Designing a helical minibinder against a DUF6504 domain

How does a small helical protein hold on to a strand surface where exposed hydrophobic side chains lie among arginines and a glutamate? Covering the hydrophobic groups excludes water, but any charge covered along with them needs a polar partner. Our target, a DUF6504 domain-containing protein from Arsenicicoccus, poses this problem. All structures and outcomes here are computed, and none has been checked by experiment.

Target sequence: MRRCEDTIEVRYELRQEGRPVQFIWRGRLYDVRSVVDHWRERRPWWREVPDTRSITPADLEEEVWRVEAAPGRSGSLGVYDLAVRGSRWQLVRLSD

Starting binder: SELSEEELAEMVEALEEEPEPAKIAALIVRIKEYMERTGADENSFYLRQLDRLFDLLAKALEEEEEAEEENN

A model of the two together, with the target as the first chain:
């Protein structure tokens, strides 16, 4: 899969642990067709230079959703890794 | 800046009358930024407006895709 760090806007289901159902990426709306996997990743601290704020193990963790999604009815199905930390979502890896 | 429930409802209603995908997406971003700034990330009113806007965006983009297919 290719690496990416694009901010996305995600529609999710609160009652299903925040399961993503749609996301906006590069001006297109993607429909999540399936969730392939769901896990936690620890961000490499050597890529992030901590500022003066408090840093805890939870501050370095993000939740990752691997999904199959397509943009619109005529778009190709791809695999996307959607990472969330707090309320902020990013597209971090893709295979389209 | 402030994003009252009344103002947001008016903005969403205006977009439902005259959907524009770029404006819909921009309002989604604005609501999410407001919710993060104010800690209102589980406020049911703002969540309902986001649901309406995502549905509206999907419909507006589908209608654009259908129009392009008919013109080709």
């Amino acid at each position: 899969m290719r690496r990416c760090e694009d901010t996305i806007e995600v529609r999710y289901e609160l009652r299903q642990e925040g399961r993503p159902v749609q996301f906006i990426w590069r001006g297109r709306l993607y429909d999540v067709r399936s969730v392939v996997d769901h896990w936690r990743e620890r961000r490499p601290w050597w890529r992030e230079v901590p500022d003066t704020r408090s840093i805890t193990p939870a501050d370095l963790e993000e939740e990752v959703w691997r999904v199959e999604a397509a943009p619109g009815r005529s778009g190709s199905l791809g695999v996307y890794d959607l990472a969330v930390r707090g309320s902020r979502w990013q597209l971090v890896r893709l295979s389209d | 800046s402030e994003l009252s429930e009344e103002e947001l409802a008016e903005m969403v209603e205006a977009l439902e009358e005259e959907p524009e995908p770029a404006k819909i997406a921009a309002l989604i971003v604005r609501i999410k930024e407001y919710m993060e700034r104010t800690g209102a990330d589980e406020n049911s009113f703002y969540l309902r407006q986001l649901d309406r806007l995502f549905d509206l965006l999907a419909k507006a983009l589908e209608e654009e895709e259908e129009a392009e297919e008919e013109n080709n």

The binder's second helix lies against the target's Glu9, Val10, Ile24 and Arg88. Its third helix covers the target's Ile24 and Leu29 and forms salt bridges to Arg11 and Arg73. Mutated residues always belong to the binder, and the partners they touch belong to the target. Each design is made from, and compared with, the template, meaning the best design so far.

We begin with I28L+K32M+E69Y. Ile28 packs against Glu9 and Ile24, Lys32 lies along Glu9 and hydrogen-bonds to the Val10 backbone, and Glu69 grazes Arg73. The design ranks far lower, and no reliable binding arrangement emerges. Methionine lacks lysine's amino group and leucine branches differently from isoleucine, so either could disturb the second helix's fit.

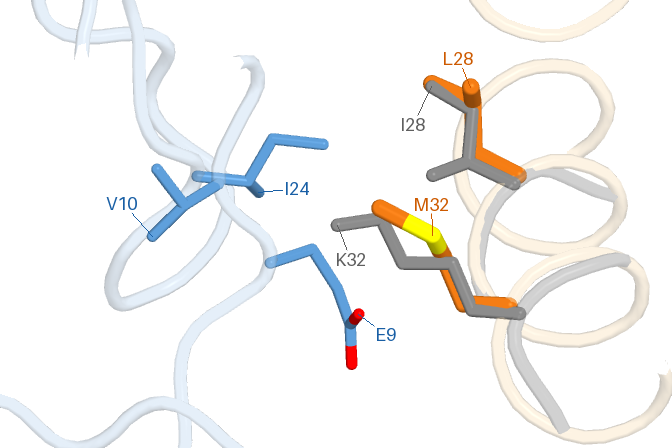
K32M and I28L are overlaid on the template's pose near target Glu9, Val10 and Ile24, with old side chains gray, new ones orange and target residues blue. In every panel, a dashed line is a polar contact in that particular model; the text follows the consensus of the predictions, so the two can differ.

In I28A+V29W+F54H, Ile28 changes again, along with Val29, which rests on Glu9, and Phe54, which covers Val10, Arg11, Ile24 and Leu29. The combination is computed to be very unfavorable. The binder moves elsewhere, with Ala28 on Trp45, Trp29 on Pro50 and His54 among Arg42, Trp45 and Leu60. Losing hydrophobic surface over Ile24 may undermine the original pose.

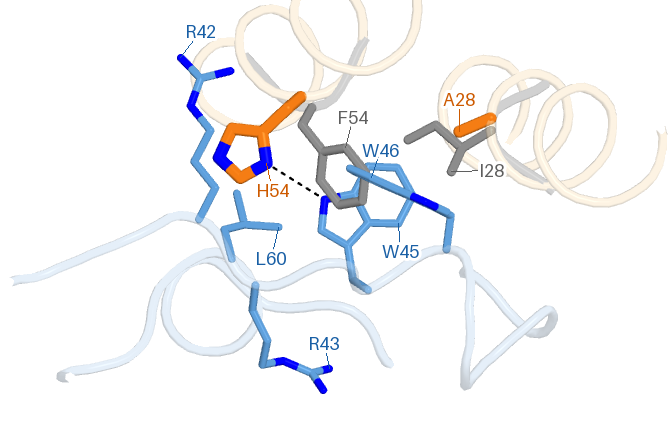
F54H and I28A are shown near target Arg42, Trp45 and Leu60, with the old binder laid onto the new pose.

D55F+E65D alters Asp55, a salt-bridge partner of Arg11, and Glu65, which hydrogen-bonds to Ser74. It ranks far below the template and has no dependable pose. Phenylalanine offers the arginine no hydrogen-bond acceptor, and the shorter aspartate may not reach the serine.

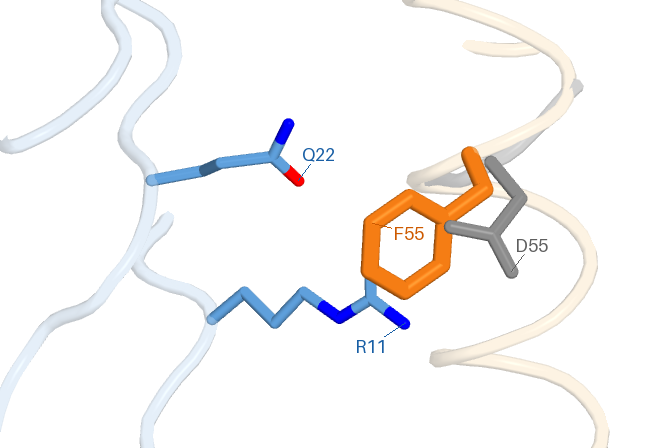
D55F is overlaid on the template's pose beside target Arg11 and Gln22.

Next comes E33R+A58S. Glu33 has no lasting contact, and Ala58 only brushes Gln22 and Leu29. This pair is computed to be favorable and becomes the template. Arg33 forms a salt bridge with Glu9 and packs against Arg88 despite their like charges, while Ser58 remains peripheral. The binder's Glu36 gains a hydrogen bond to Ser87, and its Ile28 loses touch with Glu9. The new ion pair may help, though neither mutation is tested alone.

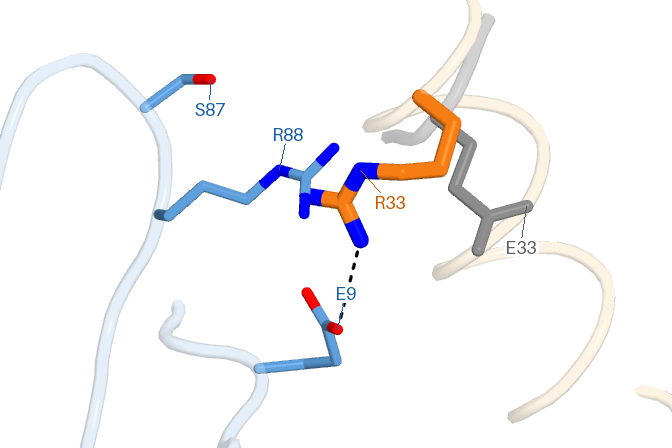
E33R is shown with target Glu9, Ser87 and Arg88.

D51Y+F54M+E65Y replaces Asp51, which holds Arg11 by a salt bridge, packing and a backbone hydrogen bond. It also replaces Phe54, now over Arg11, Ile24 and Leu29, and Glu65, bonded to Ser74. The rank falls steeply, and the binder cannot be placed with confidence. Removing both an acid and a flat ring from around Arg11 is a plausible cause.

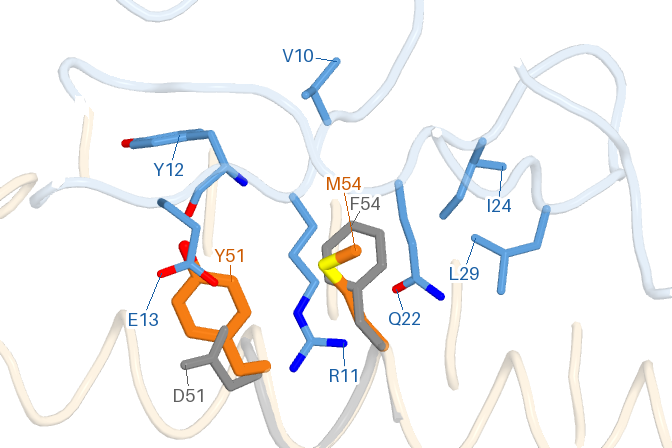
F54M and D51Y are overlaid on the template's pose near target Arg11, Ile24 and Leu29.

F54W+E65K enlarges that same ring and reverses the charge beside Ser74. This is computed to be strongly unfavorable. Trp54 extends its contacts to Glu9, Val10, Gln22 and Phe23, and Lys65 keeps the serine hydrogen bond, but the binder's Asp51 loses its packing and backbone bond with Arg11. The larger ring may crowd its neighbors, and lysine may suit this arginine-rich edge poorly. More contacts need not mean a better fit.

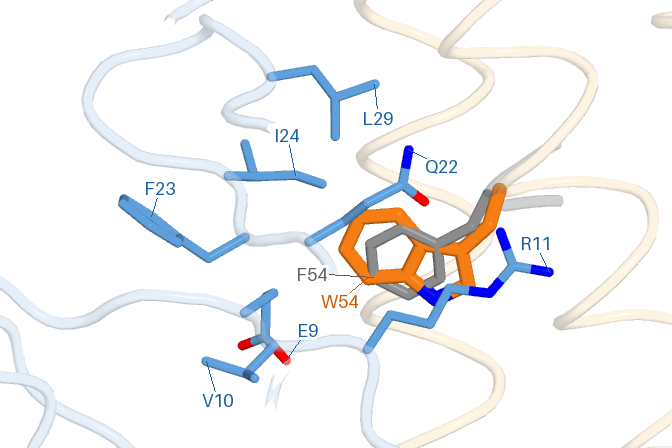
F54W is shown among target Glu9, Val10, Arg11, Gln22, Phe23, Ile24 and Leu29.

In E36S+D51F, the old Glu36 pairs with Arg88 and bonds to Ser87, while Asp51 pairs with Arg11. The design ranks much lower. Ser36 scarcely reaches Ser87, Phe51 merely packs on Arg11, and the binder's Arg33 loses its bridge to Glu9. Packing apparently cannot make up for the lost ion pairs.

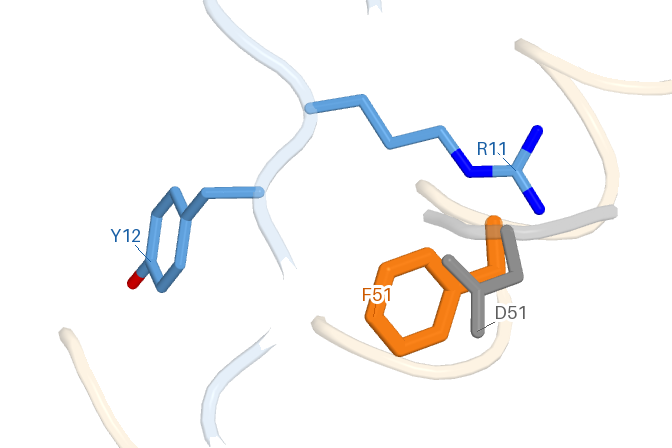
D51F is shown beside target Arg11 and Tyr12.

E36Y+F54R+E69Y changes the acid facing Arg88, the ring over Ile24 and Leu29, and a glutamate that skims Ser74. The computed effect is highly unfavorable. The binder adopts another pose, where Arg54 pairs with Asp37 and packs on Trp39, and neither tyrosine finds a steady partner. A positive charge probably fits badly on a hydrophobic patch next to Arg11.

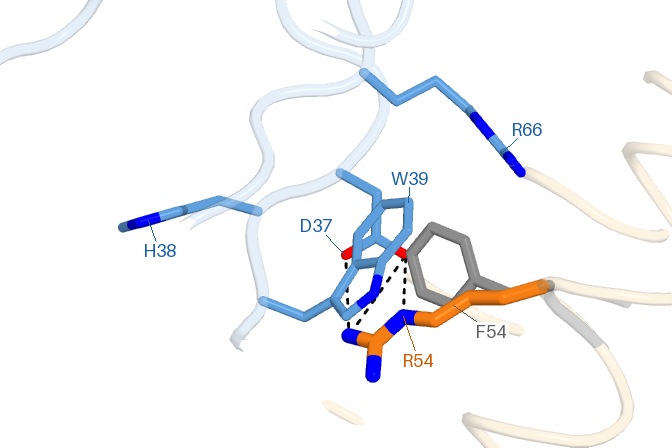
F54R is shown near target Asp37, Trp39 and Arg66, with the old binder laid onto the new pose.

Consider V29A+D41L+L61Q. Val29 rests on Glu9, the loop residue Asp41 lightly touches Tyr12 and Ser87, and Leu61 packs on the target's Leu29. The design ranks higher and becomes the template. Ala29 still meets Glu9, Leu41 packs on Ser87, and Gln61 lies against Arg28 and Leu29 while hydrogen-bonding to the Leu29 backbone. The binder's Ala25 now reaches Ile24, its Ile28 regains Glu9, and its Glu65 trades Ser74 for a salt bridge with Arg28. Glutamine's ability to pack and bond at once is an attractive explanation, but the three mutations share the credit.

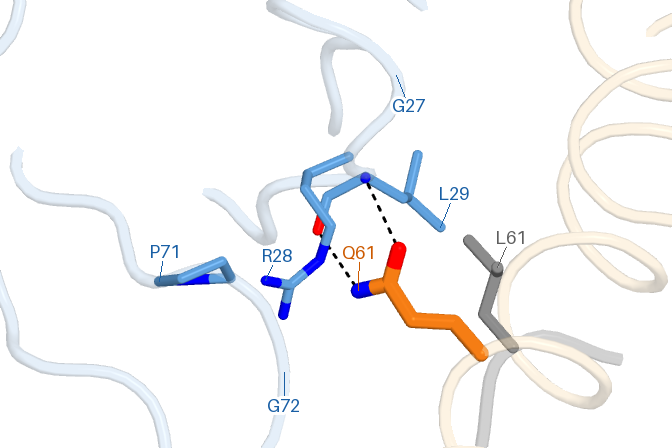
L61Q is shown with target Gly27, Arg28, Leu29, Pro71 and Gly72.

Q61Y+E65W puts aromatic rings in place of Gln61, bonded to the Leu29 backbone, and Glu65, paired with Arg28. The change is computed to be unfavorable. Tyr61 retains only packing on Leu29, and Trp65 has no stable contact. The loss of these polar links likely outweighs a new hydrogen bond from the binder's Ser58 to Gln22.

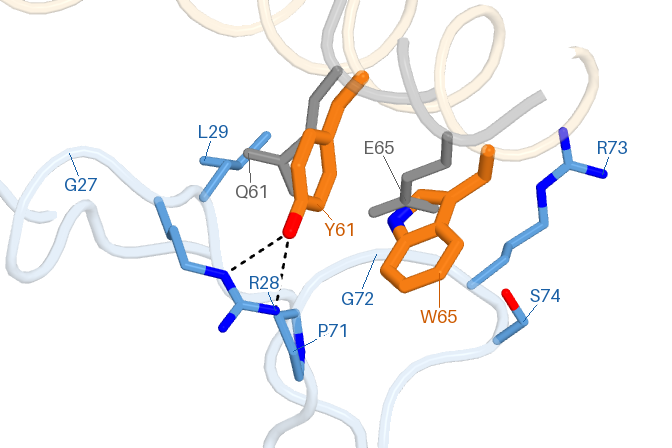
Q61Y and E65W are shown near target Arg28, Leu29, Arg73 and Ser74.

E13A+K59R involves two residues with no persistent target contact. The rank is essentially unchanged, and the template stays. Neither replacement engages the target, which probably explains the indifference.

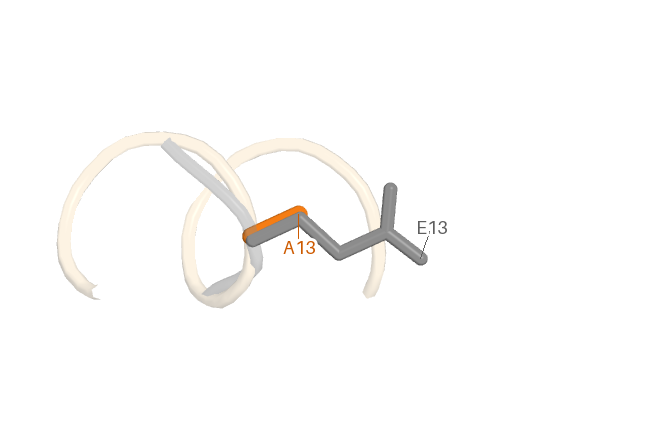
E13A is shown, with no target residue close enough to draw.

With A25H+R33H, histidines replace Ala25, which touches Ile24, and Arg33, which meets Glu9 and Arg88. This design ranks lower. His25 still touches Ile24, but His33 contacts nothing steadily, and the binder's Ile28 and Ala29 lose Ile24 and Glu9 respectively. The bulk at position 25 may push the helix away, and the lost salt bridge could also contribute.

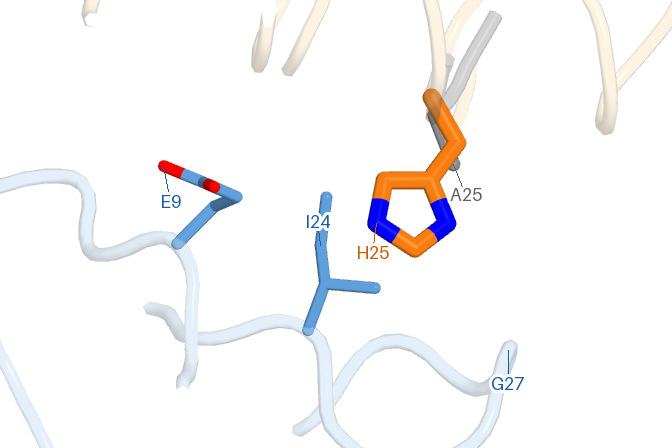
A25H is shown near target Glu9, Ile24 and Gly27.

F54I+E66R changes the ring covering Arg11, Ile24 and Leu29, plus a glutamate with no regular partner. It is computed to be very unfavorable. Ile54 keeps Arg11 and Leu29 but misses Ile24, as does the binder's Ala25, and Arg66 stays unengaged. Hydrophobicity alone seems insufficient at position 54, although the added positive charge may matter too.

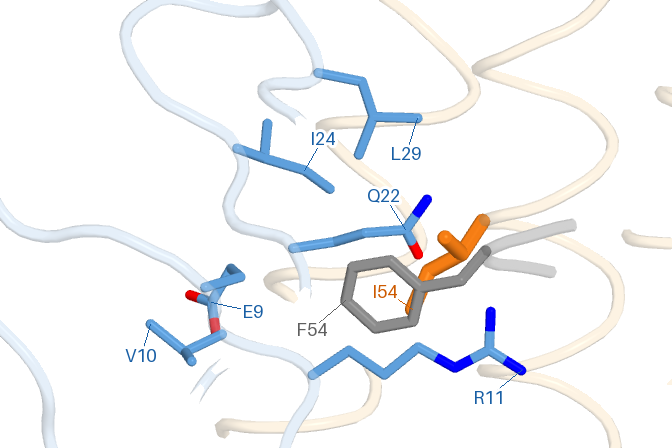
F54I is shown among target Arg11, Gln22, Ile24 and Leu29.

K32N+R33E alters Lys32, which contacts Glu9 and the Val10 backbone, and returns Arg33, the salt-bridge partner of Glu9, to glutamate. The result is computed to be about neutral, so the template is kept. Asn32 hydrogen-bonds to Glu9, Glu33 has no steady partner, and the binder's Glu36 lets go of Ser87. Arg33 is thus dispensable here, perhaps because asparagine supplies another donor to Glu9.

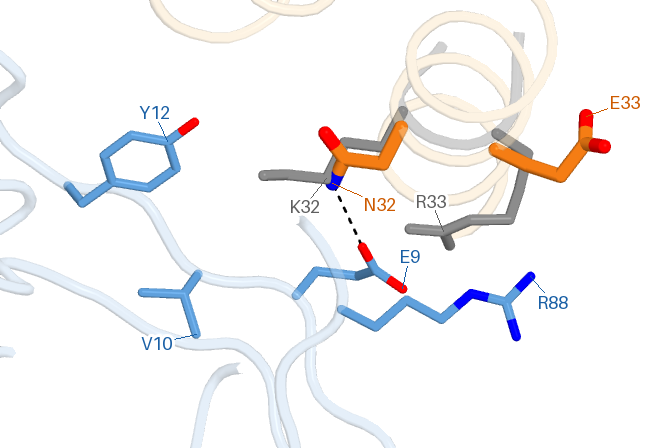
K32N and R33E are shown near target Glu9, Val10, Tyr12 and Arg88.

L47V+F54S+S58M combines a change at Phe54, over the hydrophobic patch, with changes at Leu47, which grazes Leu14, and Ser58, which grazes Gln22 and Leu29. It ranks far lower and yields no trustworthy pose. Serine would leave much of the patch uncovered, and a methionine one turn away apparently cannot compensate.

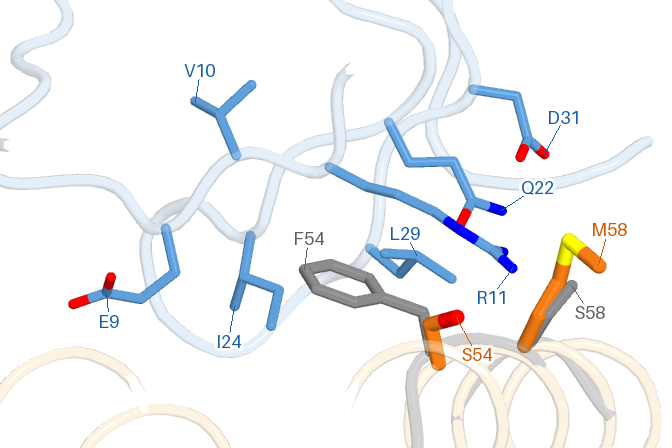
F54S and S58M are overlaid on the template's pose near target Arg11, Gln22, Ile24 and Leu29.

In A25Y+I28N+Q61W, both Ala25 and Ile28 start out on Ile24, with Ile28 also on Glu9, while Gln61 lies on Arg28 and Leu29. The set is computed to be strongly unfavorable. Tyr25 makes only glancing contact, Asn28 bonds to Glu9 but leaves Ile24, and Trp61 packs without the backbone hydrogen bond. The binder's Lys32 also loses its bond to Val10. Poorer coverage of Ile24 and the missing backbone bonds are likely contributors.

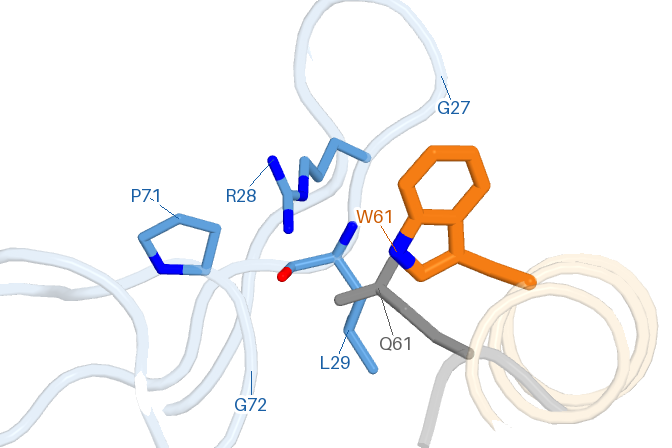
Q61W is shown with target Gly27, Arg28, Leu29, Pro71 and Gly72.

D55S+Q61Y+E65Q replaces the acids paired with Arg11 and Arg28, along with the glutamine bonded to the Leu29 backbone. The design ranks lower. Ser55 hydrogen-bonds to Arg11, Tyr61 bonds to Arg28 and packs on Pro71 and Gly72, and Gln65 turns to Ser74. These neutral contacts seem not to repay the lost salt bridges and backbone bond.

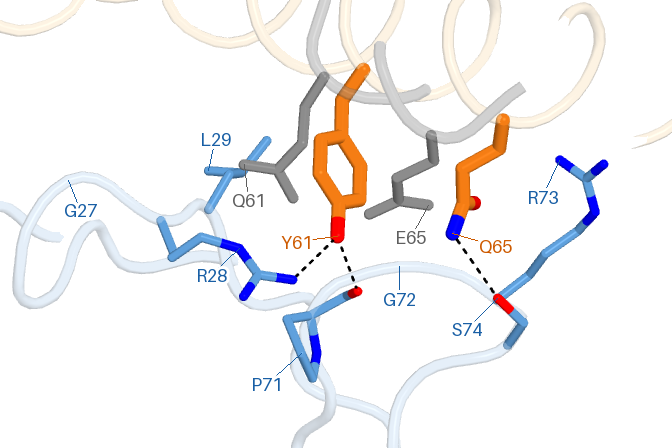
Q61Y and E65Q are shown near target Arg28, Leu29, Pro71, Gly72 and Ser74.

D55N+E66D changes Asp55, paired with Arg11, and the unengaged Glu66. It ranks about level with the template, which is retained. Asn55 hydrogen-bonds to Arg11, and Asp66 forms a salt bridge with Arg73. Either a hydrogen bond suffices at position 55, or the new ion pair offsets the lost one.

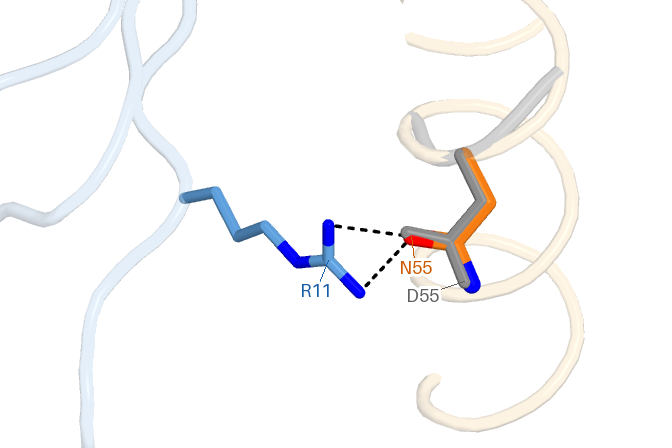
D55N is shown beside target Arg11.

The best design overall carries V29A+E33R+D41L+A58S+L61Q. It ranks far higher than the starting binder, and its interface is predicted with confidence.

Final binder: SELSEEELAEMVEALEEEPEPAKIAALIARIKRYMERTGALENSFYLRQLDRLFDLLSKAQEEEEEAEEENN

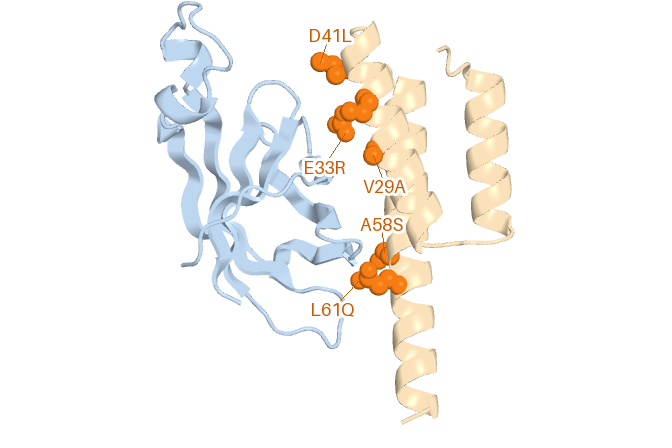
The whole final complex is shown with the target pale blue, the binder pale orange and the side chains that differ from the start as orange spheres.

For this target, the predictions favor a closely fitted hydrophobic center. The binder's Phe54 and Leu57 cover the target's Ile24 and Leu29, with Ile28 and a small Ala25 also on Ile24. Every design that replaces Phe54 or Ile28 ranks far lower, though each carries other mutations too.

Around that center, the predictions favor polar partners: acids at binder positions 36, 51 and 65 for the target's Arg88, Arg11 and Arg28, and glutamine at 61 for the target's Leu29 backbone. Position 55 takes aspartate, or asparagine when accompanied by Asp66. The target's Glu9 appears to want a hydrogen-bond donor, from either Arg33 or Asn32. What the predictions discourage is resizing the central ring, crowding the second helix, or exchanging these polar partners for bulky aromatic side chains.